User: A phenylalanine on a helix sits amid the site where a nanobody is modelled against a DUF7344 domain-containing protein from Haladaptatus.

The target sequence is MQSSNDLNHRGTSDNRNRIISVEDVFEVLTAPERRAVLYVLCRRQKPMAVEELSEDVASVQIGNARDTPERLITSLRHVHLPKLEQFSLVQYDCDSNSVEINRLPLRLKRYLRFTAEDELGVCSEDATA

The starting binder is QVQLQESGGGLVQAGGSLRLSCVASGRTDGGKNIVWFRQAPGKERKFVAAIVGDETFYAESVKGRFTISRDNAKNTVHLQMNSLKPEDTAVYYCHSYGGGPFVDYWGKGTQVTVSS

Computed backbone of the complex, before any changes:
Amino acid sequence: MQSSNDLNHRGTSDNRNRIISVEDVFEVLTAPERRAVLYVLCRRQKPMAVEELSEDVASVQIGNARDTPERLITSLRHVHLPKLEQFSLVQYDCDSNSVEINRLPLRLKRYLRFTAEDELGVCSEDATA
Amino acid sequence: QVQLQESGGGLVQAGGSLRLSCVASGRTDGGKNIVWFRQAPGKERKFVAAIVGDETFYAESVKGRFTISRDNAKNTVHLQMNSLKPEDTAVYYCHSYGGGPFVDYWGKGTQVTVSS
């Protein structure tokens, strides 16, 4: 007969194997706030309050066009975090006002490495070299 | 500080070709991260192709027909568009993302019209 170690997960085995379209990747990357959110969350790897996230995002963006802290929090809550959640890149809990990064698709991680090198002035991987 | 200028649009018959150019002035990275978007009348702006560092990316609808490339001499990125179809009719915009300090720049757009 068949093995007992099946099978019930073969259709949805791993979020990292989920294919995100190139169109969706570049739609996500059109907003500097969303890029900054992803950089911060990838570094932290833990749930964050939206207020804490907004502070870290603002810190990463120092020297650029920027909103006031209040406008940044508003745009994160109503525009950027919902958009990222739409693509399943984060889990955003409005009730607890917290956000956590999901395992990102490999395609998106590749593209983030390229943008991080340009925007942060460092390689996104370990720079033992 | 950064200005993006598209050129090369025009009217072409289906099956024809156009070559768009995006010149980035004021940038030190020479247009390293350039993305082309297009917007058909009454539609949202949609991704077409990108060149990020040495890597290129294409929307499924243009794969095999469009080629994005960087000119060795400069701050210019080209979009070679072959086998054009009426559904490629749109205003084409170049966009700089991740190139520099968290600012996004958009060109004014260049019209591409593909007649059947």

What surrounds that residue?

Reply: Target Phe26 meets side chains from the binder's framework and all three CDR loops. Numbering runs sequentially along each chain, without an antibody scheme. All structures and binding outcomes here are computed predictions, not measurements.

User: What does changing binder phenylalanine 57 to asparagine do?

Reply: Predicted affinity is lower, so the start remains the baseline. The CDR2 ring lies against target Phe26 and Tyr111. Losing that cover may matter in this background, but the new design cannot be placed reliably.

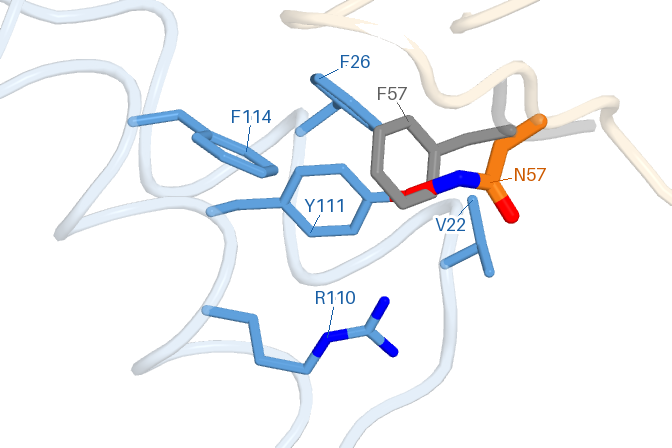
Phenylalanine 57 to asparagine near target Phe26 and Tyr111, with the old side chain gray, the new orange and the target's residues blue. These views use one predicted model apiece and draw its polar contacts as dashes; only those that persist from model to model count as bonds in the text.

User: And binder valine 52 to isoleucine?

Reply: Predicted affinity is essentially unchanged, and valine stays. In CDR2, valine touches target Phe26 and Phe114, while isoleucine keeps only Phe26. Elsewhere, binder Phe102 gains a backbone hydrogen bond to target Glu119, with no net benefit.

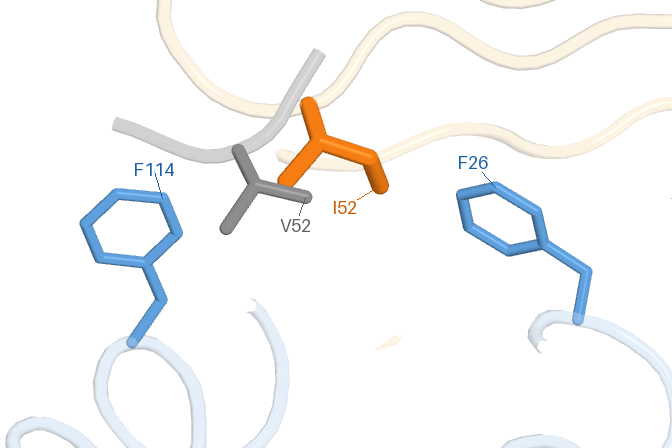
Valine 52 to isoleucine beside target Phe26 and Phe114.

User: What about tyrosine 97 to isoleucine, in the binder's CDR3?

Reply: The calculation favors it, and it becomes the baseline. Tyrosine contacts target Phe26, Leu29, Arg35 and Thr115, whereas isoleucine retains just Arg35 and Thr115. A smaller, nonpolar side chain may fit here more comfortably than the bulky phenol.

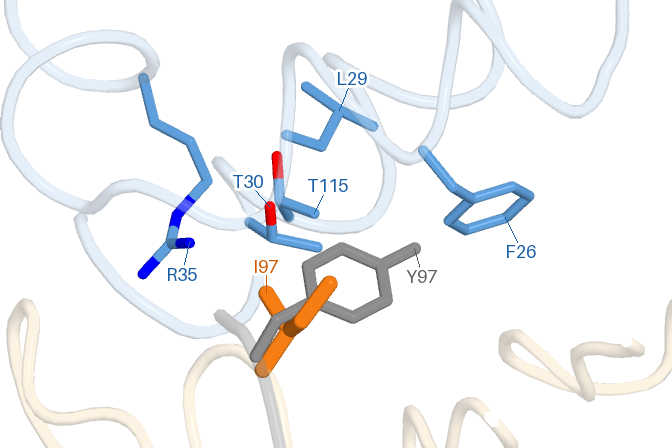
Tyrosine 97 to isoleucine among target Phe26, Leu29, Arg35 and Thr115.

User: Suppose the binder changes alanine 50 to asparagine and phenylalanine 102 to leucine.

Reply: Predicted affinity is far lower, and neither change is kept. Ala50 in CDR2 rests on target Phe26, while Phe102 in CDR3 spans a patch including target Pro32, Tyr39, Val60 and Leu120. A polar amide beside a ring could be costly, as could reduced packing, but no dependable structure emerges and the effects cannot be separated.

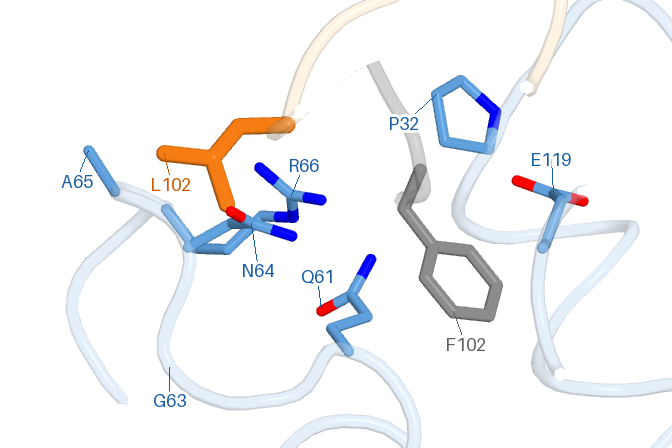
Phenylalanine 102 to leucine, overlaid on the earlier design's pose, near target Pro32, Gln61 and Glu119.

User: How does binder isoleucine 97 to methionine fare?

Reply: The calculation rates it about level, so isoleucine remains. Contact shifts from target Arg35 and Thr115 to Phe26 and Leu29, suggesting that this space accepts more than one nonpolar shape.

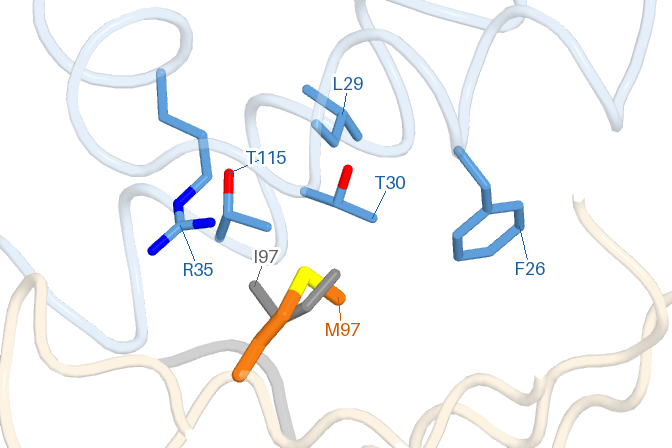
Isoleucine 97 to methionine with target Phe26, Leu29, Arg35 and Thr115.

User: And binder valine 35 to serine?

Reply: Predicted affinity hardly moves, and the baseline stands. This CDR1 valine leans on target Phe26, while serine only grazes Phe26 and Tyr111. The valine's packing seems to contribute little.

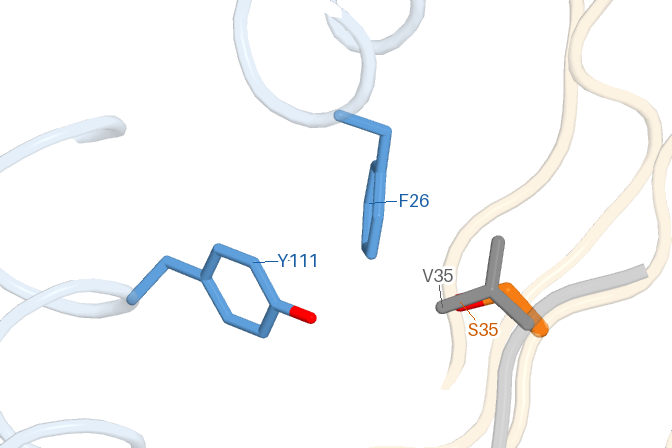
Valine 35 to serine near target Phe26 and Tyr111.

User: What happens with binder alanine 59 to leucine?

Reply: It is disfavored by the calculation and dropped. The CDR2 alanine sits against target Glu23. A larger greasy group may crowd that charged residue, though the leucine design's placement is too uncertain to tell.

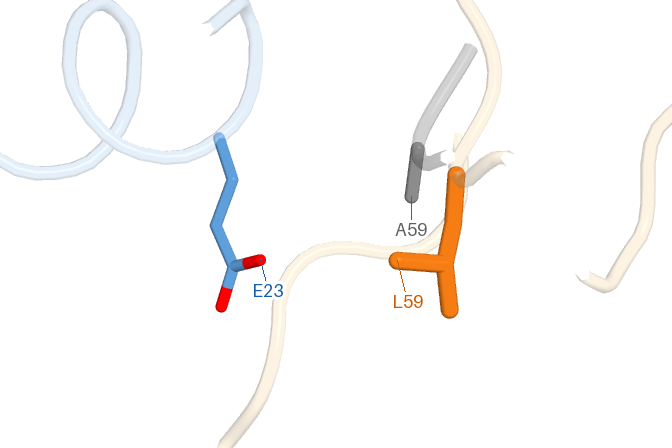
Alanine 59 to leucine beside target Glu23.

User: What about binder phenylalanine 57 to leucine?

Reply: Predicted affinity is similar, so the baseline holds. Leucine preserves the contacts with target Val22, Phe26 and Tyr111, and binder Glu55 gains a hydrogen bond to that tyrosine. An aromatic ring appears unnecessary here.

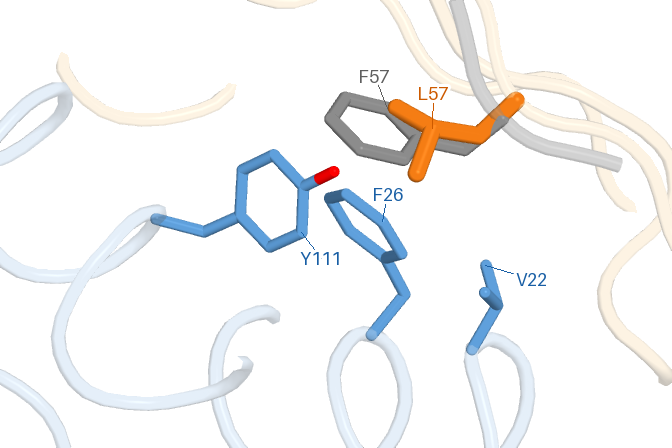
Phenylalanine 57 to leucine against target Val22, Phe26 and Tyr111.

User: And binder asparagine 33 to isoleucine together with phenylalanine 57 to asparagine?

Reply: Predicted affinity is higher, and both changes enter the baseline. In CDR1, position 33 trades a hydrogen bond to target Asp118 for light contact with Phe26, Phe114 and Thr115. Binder Asn57 still touches target Val22 and Phe26, and its amide hydrogen bonds to Arg107 and Tyr111, which phenylalanine cannot do.

Binder Glu55 adds a salt bridge to target Arg107, plus packing and a hydrogen bond with Tyr111, while binder Phe102 loses target Ala36, Tyr39 and Val60. Since Asn57 alone is disfavored in the starting design, this polar network plausibly depends on its surroundings. Neither change can take sole credit.

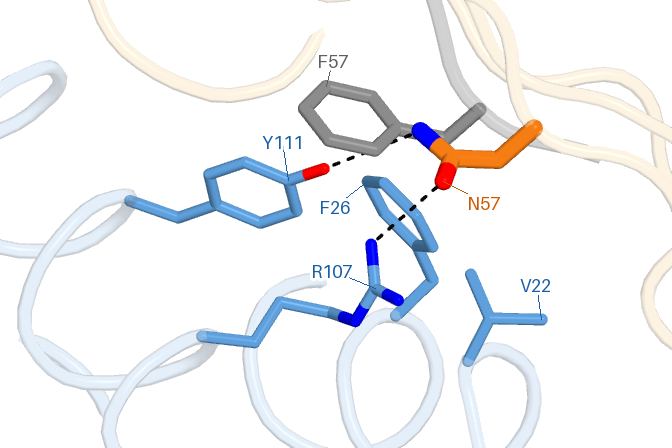
Phenylalanine 57 to asparagine with target Val22, Phe26, Arg107 and Tyr111.

User: How about binder isoleucine 97 to leucine with glycine 98 to valine?

Reply: The pair has lower predicted affinity and is not kept. In this baseline, Ile97 meets target Leu29, Thr30 and Arg35, whereas leucine meets Phe26 and Leu29. Gly98, also in CDR3, skims target Arg35, Asp118 and Glu119, while valine presses on Asp118. Either the shifted packing or the added bulk could be responsible.

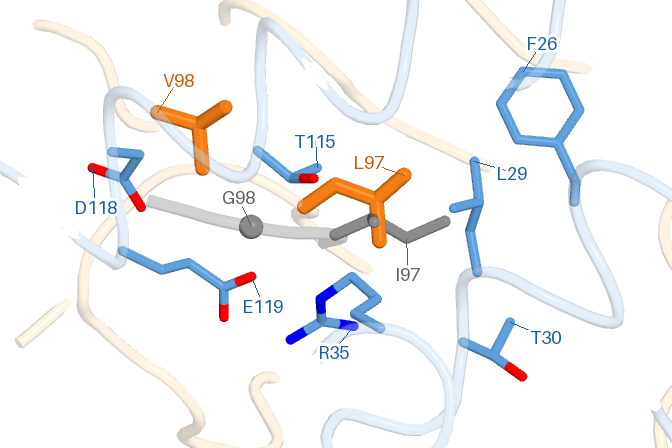
Isoleucine 97 to leucine and glycine 98 to valine near target Phe26, Leu29, Arg35 and Asp118.

User: What does binder glycine 98 to aspartate do?

Reply: The calculation strongly disfavors it, so glycine stays. Aspartate reaches target Thr115 but brings its negative charge close to Asp118, where repulsion is likely. Binder Asn57 also loses its hydrogen bond to target Arg107.

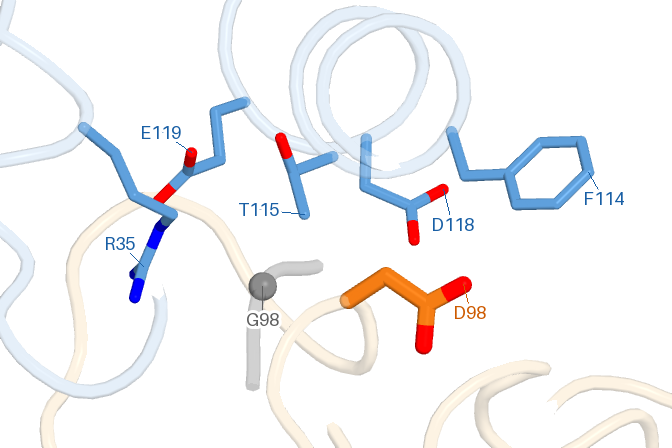
Glycine 98 to aspartate near target Thr115, Asp118 and Glu119.

User: And glutamate 55 to tryptophan, in the binder's CDR2?

Reply: Predicted affinity is much lower, and glutamate is retained. It forms salt bridges with target Arg107 and Arg110 and a hydrogen bond with Tyr111, while tryptophan merely lies against Arg110. Binder Asn57 loses its bond to target Arg107 too. A new contact between binder Ile97 and target Phe26 apparently cannot replace that polar network.

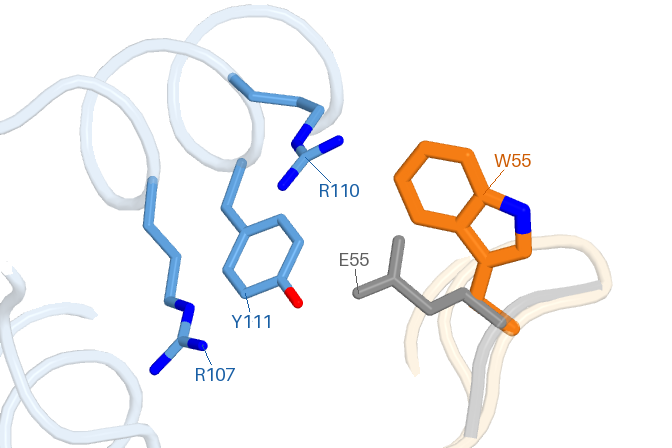
Glutamate 55 to tryptophan beside target Arg107, Arg110 and Tyr111.

User: What about binder aspartate 29 to tyrosine?

Reply: Predicted affinity stays about the same, and the change is not adopted. The CDR1 aspartate lies near the like charge of target Asp118, and tyrosine makes no lasting contact. Removing that possible repulsion seems to gain little.

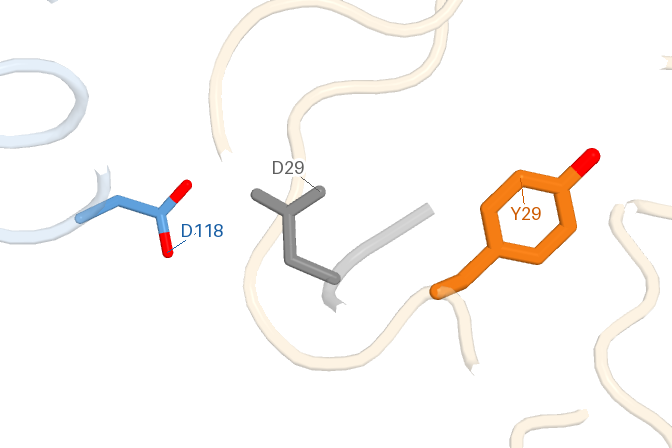
Aspartate 29 to tyrosine with target Asp118.

User: How does binder valine 103 to threonine fare?

Reply: This design is favored by the calculation and becomes the baseline. Neither residue at this CDR3 position touches the target consistently, so direct contacts do not explain it. The effect may be indirect: binder Lys32 gains a backbone hydrogen bond to target Asp118 and binder Ile33 reaches target Tyr111, while binder Asn57 leaves target Phe26.

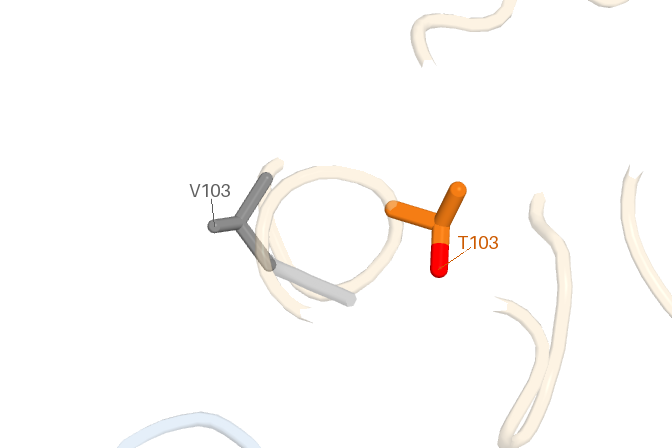
Valine 103 to threonine, with the old binder overlaid on the new pose and no target residue close enough to draw.

User: And binder alanine 50 to valine?

Reply: Predicted affinity is far lower, so alanine stays. Both touch target Phe26, but with valine, binder Lys32 loses target Phe114 and its backbone bond to Asp118, and binder Ile33 loses target Tyr111. The space over Phe26 may be so tight that extra bulk displaces CDR1.

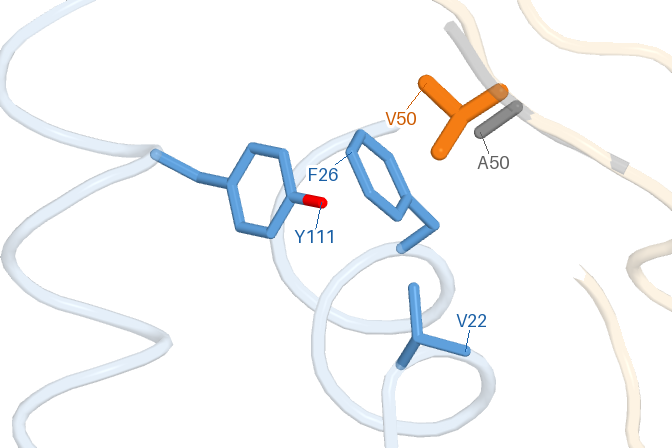
Alanine 50 to valine near target Val22, Phe26 and Tyr111.

User: What happens with binder glycine 98 to glutamine?

Reply: The calculation disfavors it, leaving the baseline in place. Glycine brushes target Arg35, Thr115, Asp118 and Glu119, while glutamine finds no stable partner. Binder Lys32 and Ile33 lose target Asp118 and Tyr111 respectively, although binder Asn57 and Phe102 gain target Phe26 and Pro32. Even a neutral side chain seems unwelcome, perhaps because the loop needs glycine's small size or flexibility.

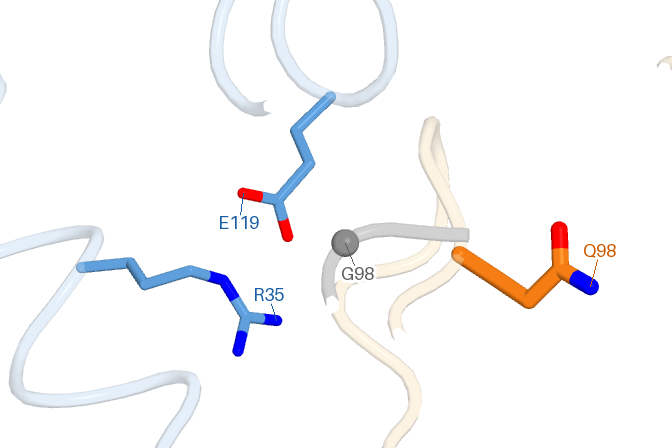
Glycine 98 to glutamine near target Arg35 and Glu119.

User: Which design is best overall?

Reply: It combines asparagine 33 to isoleucine, phenylalanine 57 to asparagine, tyrosine 97 to isoleucine and valine 103 to threonine. Its predicted affinity is far higher than the start's, and its interface is modelled with confidence.

Its sequence is QVQLQESGGGLVQAGGSLRLSCVASGRTDGGKIIVWFRQAPGKERKFVAAIVGDETNYAESVKGRFTISRDNAKNTVHLQMNSLKPEDTAVYYCHSIGGGPFTDYWGKGTQVTVSS

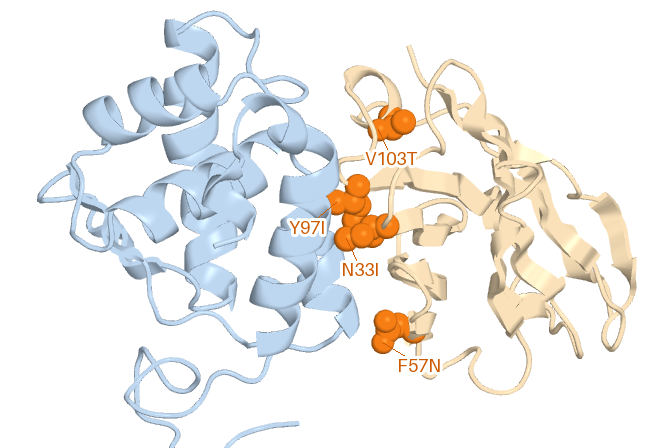
The whole final complex, with the target pale blue, the binder pale orange and side chains that differ from the start as orange spheres.

User: So what does this target want from a binder?

Reply: The predictions favor nonpolar cover over target Phe26, Tyr111 and Phe114, shared among binder Ile33, Val35, Phe47, Val52 and a small Ala50. Beside it, they favor an acidic binder Glu55 paired with target Arg107 and Arg110. Binder Asn57 adds hydrogen bonds there, though it is favored only in designs that also carry Ile33 and Ile97.

In CDR3, they favor isoleucine or methionine at 97, glycine at 98 and threonine at 103, with binder Asp104 keeping its salt bridge to target Arg35. They argue against enlarging binder positions 50 or 59, trading Glu55 for a bulky aromatic, or adding a side chain at 98, especially an acid beside target Asp118.